# Tuning a nanobody against a Megamonas tail fiber protein

The target is a putative tail fiber protein from Megamonas with a gp53-like C-terminal domain, and this sequence may cover just one domain: MTSLGSNLGEFSSNNRGYYWKLPNGLIYQWGDYENRGFGHWQRIDFPIEFPNKIISISAISKRNGVGAAGVNYREDFTNSYCYFMPNGEGQSDYSTHFYWSVIGY

The starting nanobody (VHH): QVQLQESGGGLVQAGGSLRLSCAASGSVSSDPDWTWYRQAPGKQREWVATMHPNGEIGYASSVEGRFTLSRDNAKNTVYLQMNSLKPEDTAVYYCNLQQRGGNYWGQGTQVTVSS

Numbering runs sequentially along each chain rather than following an antibody scheme.

The site spans target strands bearing R43, D45, R74, Y81 and Y83, along with loops that include R16, residues 35–41, residues 46–49 and S80. The nanobody approaches with all three CDR loops, while its framework residues Y37 and W47 rest against target H40. Every structure and binding outcome here is a prediction, with no experimental measurement behind it.

## Round 1: E56→G and R100→Y

In the model, E56→G with R100→Y appears severely detrimental to binding. E56 in CDR2 forms a salt bridge with target R74, while R100 in CDR3 hydrogen-bonds to the backbone of target F46, P47 and S80. The variant cannot be placed reliably, and either mutation could be responsible.

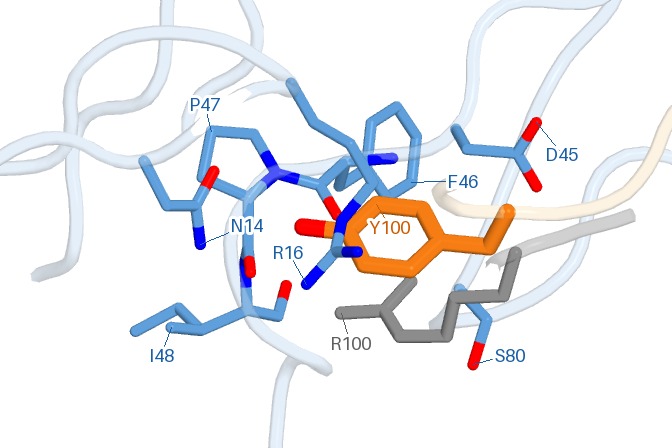
R100→Y overlaid on the earlier pose near target R16, F46 and S80, with the old side chain gray, the new one orange and target residues blue. The close-ups each come from a single predicted structure, whose polar contacts are dashed; the text counts only contacts that most of the models share.

## Round 2: R100→Q

In silico, the R100→Q variant's affinity falls far below the running best. No dependable pose emerges. Glutamine is shorter than arginine and may not reach the target backbone around F46, P47 and S80.

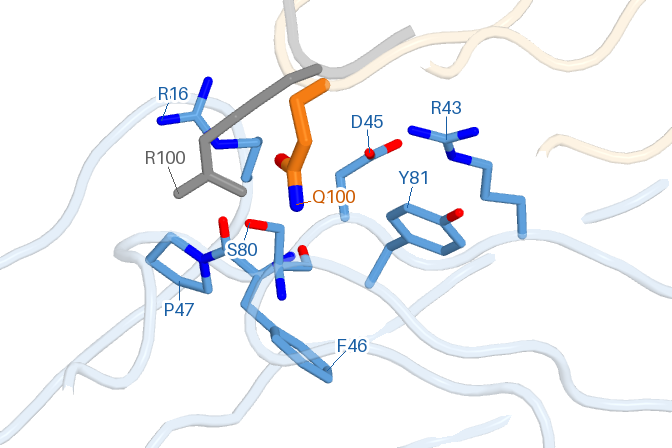
R100→Q overlaid on the earlier pose near target F46, P47 and S80.

## Round 3: P32→D and P53→V

On this prediction, P32→D with P53→V would make binding much weaker. P32 in CDR1 only grazes target R43, and P53 in CDR2 brushes target R43, Y81 and Y83. Such light contacts don't explain why the pose becomes uncertain, though prolines can matter by holding loops in shape.

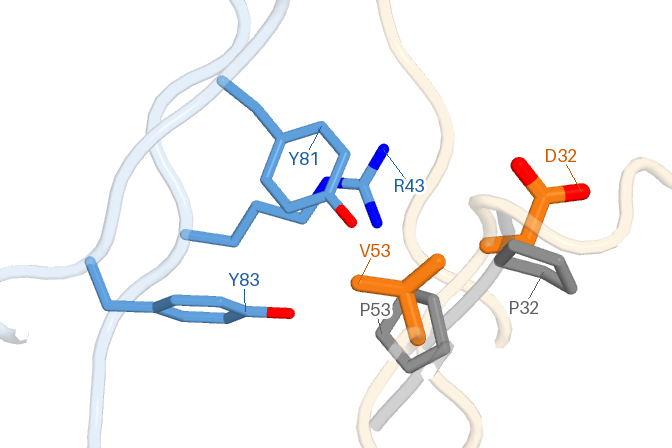
P32→D and P53→V overlaid on the earlier pose near target R43, Y81 and Y83.

## Round 4: D33→N

D33→N is a large predicted loss for binding. D33 in CDR1 makes a salt bridge with target R43 and a hydrogen bond with target Y83. Asparagine is nearly the same shape but neutral, and the model finds no convincing placement, which suggests the charge matters.

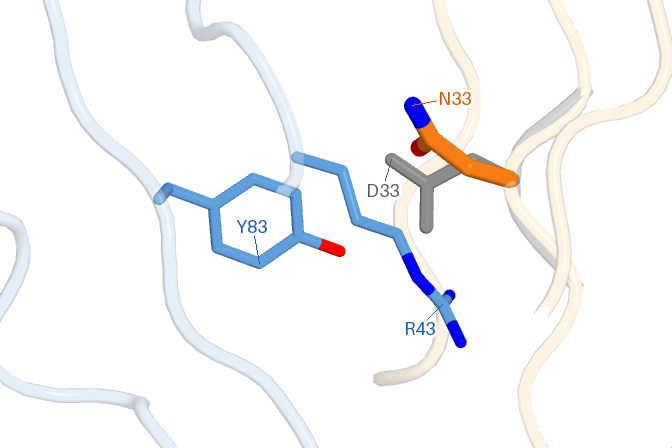
D33→N overlaid on the earlier pose near target R43 and Y83.

## Round 5: D31→Q and P53→L

D31→Q with P53→L appears highly detrimental to predicted binding. D31 in CDR1 lies against target Y81 and hydrogen-bonds to target R43 through its own backbone. With this residue and the CDR2 proline both replaced, the pose is unresolved, and the two effects can't be separated.

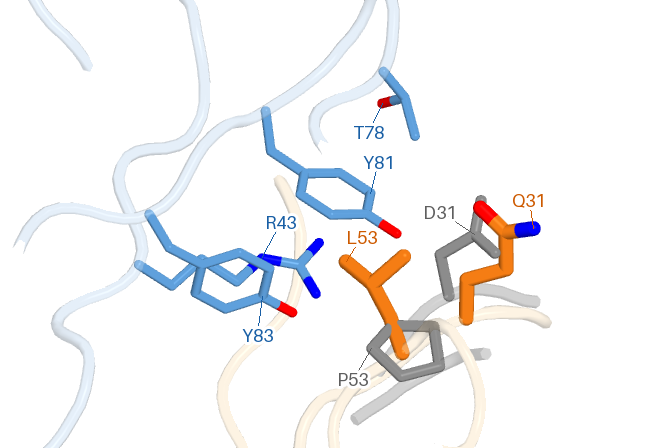
D31→Q and P53→L overlaid on the earlier pose near target R43, Y81 and Y83.

## Round 6: Q98→D

In silico, Q98→D lowers affinity sharply relative to the running best. Q98 in CDR3 hydrogen-bonds to target D45 and the backbone of target R43. The variant has no trustworthy pose; aspartate lacks glutamine's hydrogen-bond donor and might also be repelled by D45.

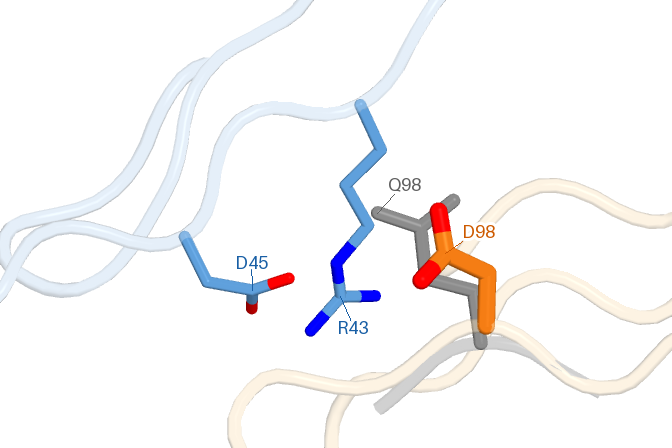
Q98→D overlaid on the earlier pose near target R43 and D45.

## Round 7: E56→D and Q98→M

On this prediction, E56→D with Q98→M would weaken binding greatly. Aspartate keeps the charge facing target R74 but shortens its reach, and methionine cannot reproduce Q98's hydrogen bonds. Either might explain why the model settles on no clear arrangement.

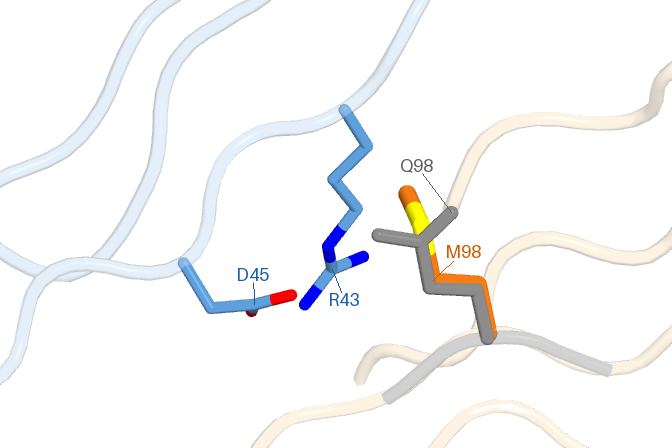
Q98→M overlaid on the earlier pose near target R43 and D45.

## Round 8: D31→S and D33→T

D31→S with D33→T is a heavy loss for computed binding. Both CDR1 acids near target R43 become neutral, and the placement is again unreliable. Losing D33's salt bridge fits round 4, although D31→S may contribute.

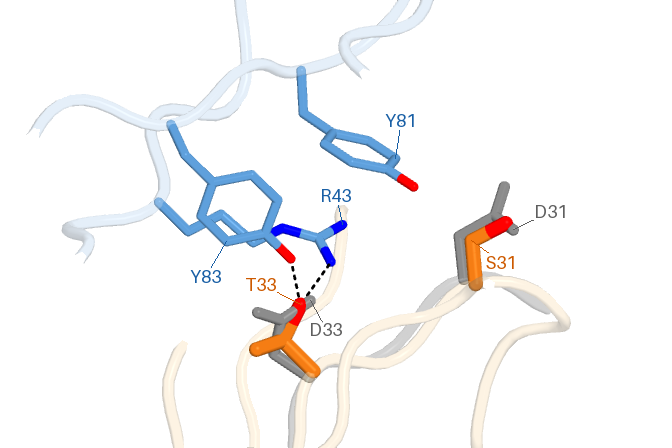
D31→S and D33→T near target R43, Y81 and Y83.

## Round 9: G58→D

G58→D appears beneficial to predicted binding. The CDR2 glycine has no lasting contact with the target, whereas aspartate forms a salt bridge with target R74, a plausible source of the gain. Framework W105 also comes to rest against target R36. This variant becomes the running best.

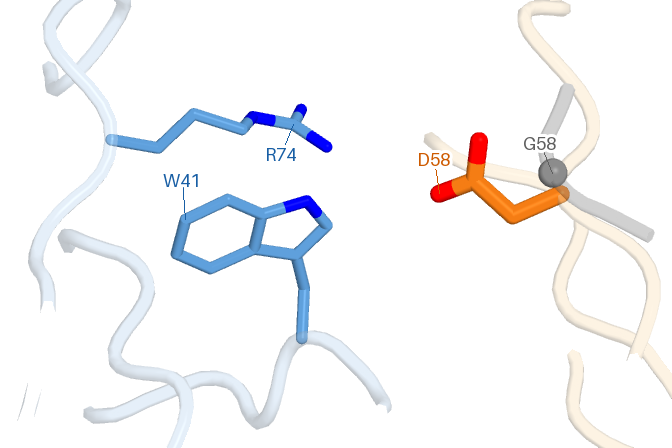
G58→D near target W41 and R74.

## Round 10: R100→Y and N103→D

In silico, R100→Y with N103→D improves affinity over the running best. In CDR3, N103's hydrogen bond with target R36 becomes a salt bridge. R100 sat near the like-charged target R16; Y100 instead nestles against target D45, E49 and S80 and hydrogen-bonds to the backbone of F46 and E49.

Binder G101 gains a backbone hydrogen bond to target D45, while binder Q98 loses its bonds to target R36 and D45, and binder H52 its bond to target Y83. Neither mutation can take sole credit, and both carry forward alongside D58. R100→Y also featured in round 1, so its accompanying mutations seem to matter.

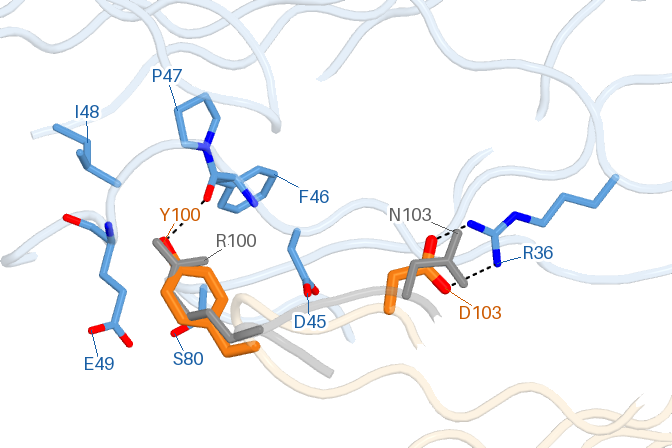
R100→Y and N103→D near target R36, D45, F46, E49 and S80.

## Round 11: Q98→Y and Y100→G

On this prediction, Q98→Y with Y100→G would make binding far weaker. Y98 spreads across target R36, R43, I44 and D45, but G100 offers only backbone hydrogen bonds, to target N15 and D45. Contacts shift elsewhere too, with binder H52 letting go of target R74. The new interactions apparently fail to make up for the old.

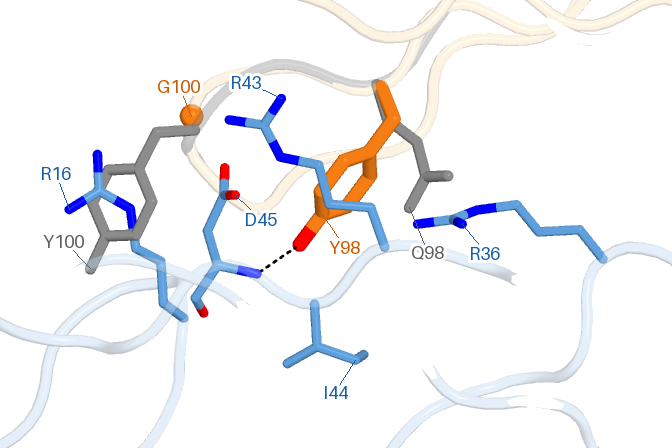
Q98→Y and Y100→G near target R36, R43 and D45, with the old binder overlaid on the new pose.

## Round 12: Y100→R and G102→K

Y100→R with G102→K is a predicted loss for binding. Arginine does not recover its original hydrogen bonds and only skims target R43 and D45. Nearby in CDR3, G102 brushed target D45, but lysine finds no steady partner. Losing the tyrosine's contacts is a likely cause, though the lysine may share the blame.

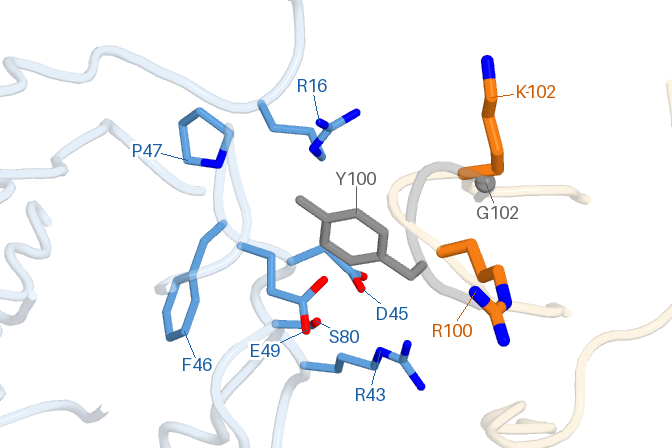
Y100→R and G102→K near target R43, D45 and E49.

## Round 13: Y100→F

Y100→F appears detrimental to modelled binding. Phenylalanine stays against target S80 but loses the tyrosine's contacts with target D45, F46 and E49, and binder G101's bond to D45 goes too. Only a hydroxyl has been removed, so that group probably anchors the ring to the target backbone.

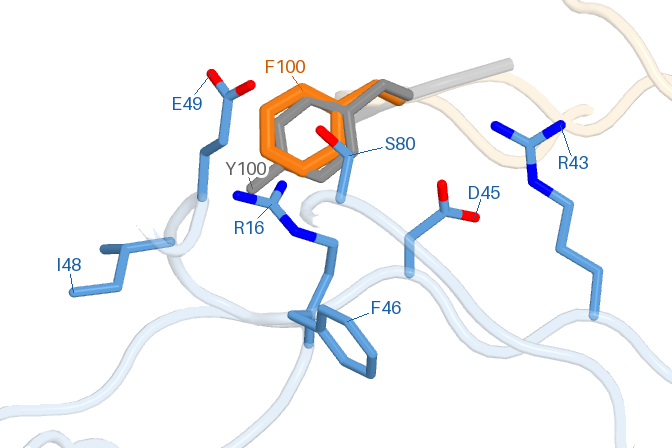
Y100→F near target D45, F46, E49 and S80.

## Round 14: D33→M

In silico, the D33→M variant's affinity declines relative to the running best. Methionine still lies against target R43 and Y83, but without the salt bridge or hydrogen bond, and binder H52 shifts from target Y83 to W41. Filling the space seems insufficient.

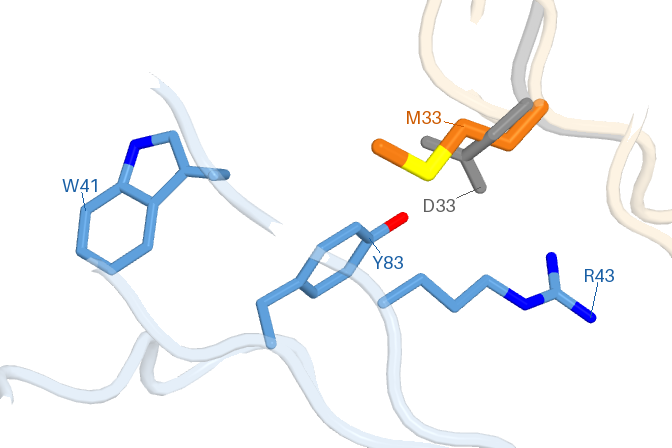
D33→M near target W41, R43 and Y83.

## Round 15: P53→W

On this prediction, P53→W would make binding much weaker. The proline sits lightly by target R43, Y81 and Y83, and with tryptophan there the model cannot dock the nanobody convincingly. Crowding or a reshaped CDR2 could be the reason.

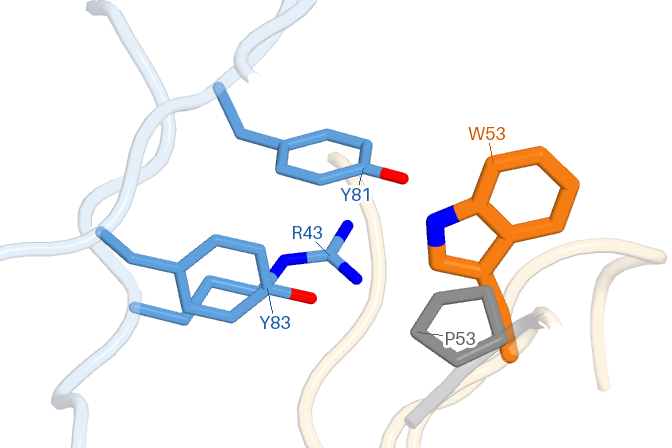
P53→W overlaid on the earlier pose near target R43, Y81 and Y83.

## Round 16: D33→H

D33→H is a major predicted loss for binding. Histidine keeps contact with target R43 and Y83 but makes neither of aspartate's polar interactions, and binder Y100 no longer rests against target E49. The contacts don't clearly explain why it fares worse than methionine.

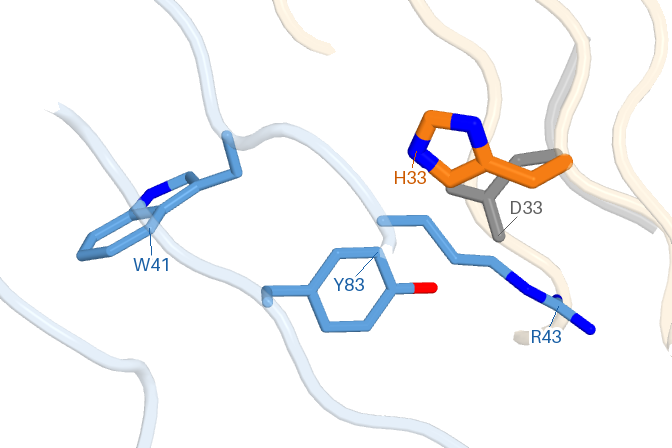
D33→H near target W41, R43 and Y83.

## Round 17: P53→I

P53→I appears strongly detrimental to computed binding. Isoleucine presses against target Y81, but binder D31 loses its contact there, and binder D33 and H52 fit less closely against target R43 and R74, respectively. The proline may work by keeping its neighbors in position, which would fit every replacement tried here.

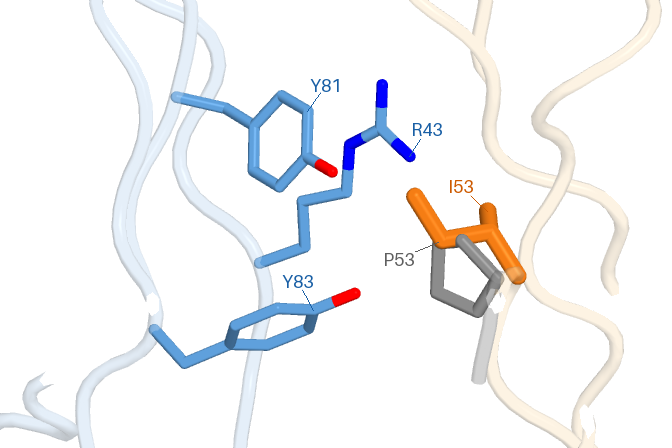
P53→I near target R43, Y81 and Y83.

## Round 18: D33→A

In silico, D33→A leaves affinity far below the running best. Alanine hardly reaches target R43 and loses target Y83 altogether. Binder Y100 gains a hydrogen bond to the backbone of target I48, while binder G101 loses its bond to target D45. The missing carboxylate is again the likeliest cause.

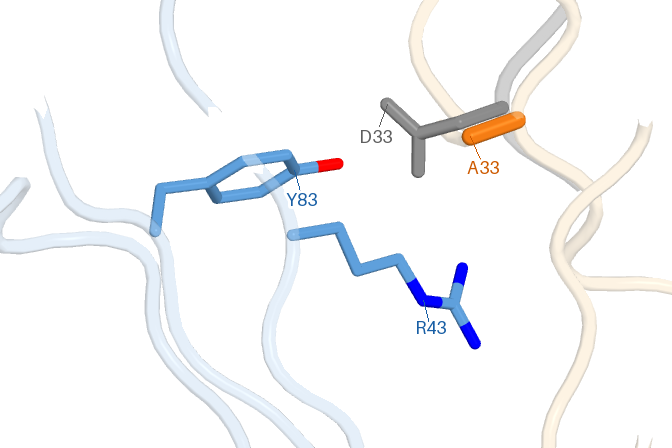
D33→A near target R43 and Y83.

## Round 19: D103→R

On this prediction, D103→R would weaken binding drastically. It replaces the salt-bridge partner of target R36 with another positive charge, and no credible pose results. Repulsion is a natural explanation, though the added bulk may count too.

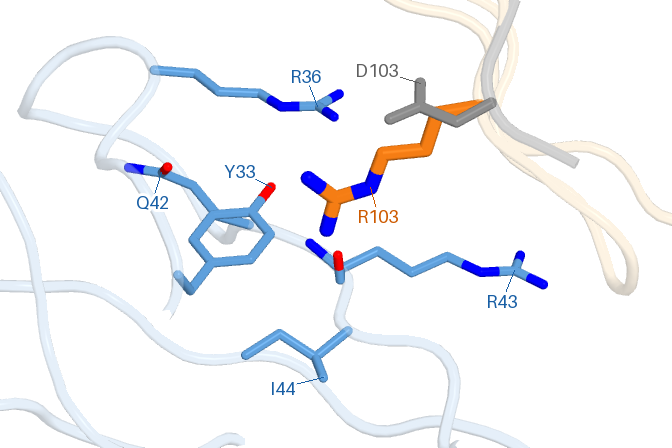
D103→R overlaid on the earlier pose near target Y33, R36 and R43.

## What this target wants

The overall best is the round 10 design, carrying G58→D, R100→Y and N103→D: QVQLQESGGGLVQAGGSLRLSCAASGSVSSDPDWTWYRQAPGKQREWVATMHPNGEIDYASSVEGRFTLSRDNAKNTVYLQMNSLKPEDTAVYYCNLQQYGGDYWGQGTQVTVSS

Its predicted binding is far better than the start's, with moderate confidence in the interface.

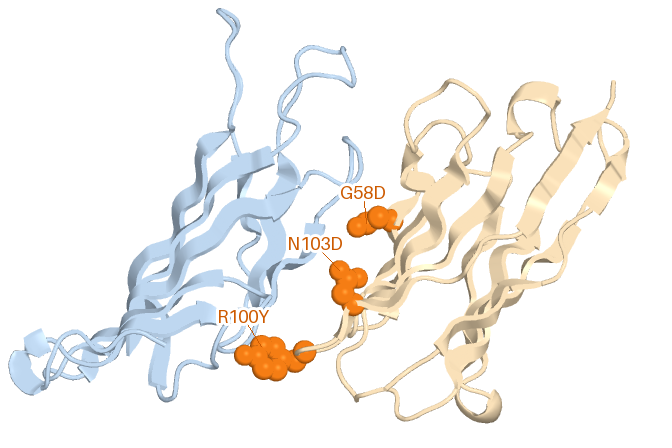
The whole final complex, with the target pale blue, the binder pale orange and side chains that differ from the start as orange spheres.

The predictions favor acids facing the target's arginines: binder D33 at R43 and binder D103 at R36. Binder D58 helps when introduced, although its salt bridge with target R74 is not a steady feature of the final model, where binder H52 engages that arginine.

In the final CDR3, they favor tyrosine at 100, with its hydroxyl reaching the target backbone at F46 and E49, and glutamine at 98 to hydrogen-bond with the backbone of target R43. Binder D31 lies against target Y81, while framework Y37, R45, W47 and W105 and CDR3's N96 cover the target loop from R36 to H40, though none of these was mutated alone.

The predictions argue against removing the charge at binder position 33, putting a positive charge at 103, dropping the hydroxyl at 100, or trading P53 for a larger hydrophobic side chain, however little that proline seems to touch.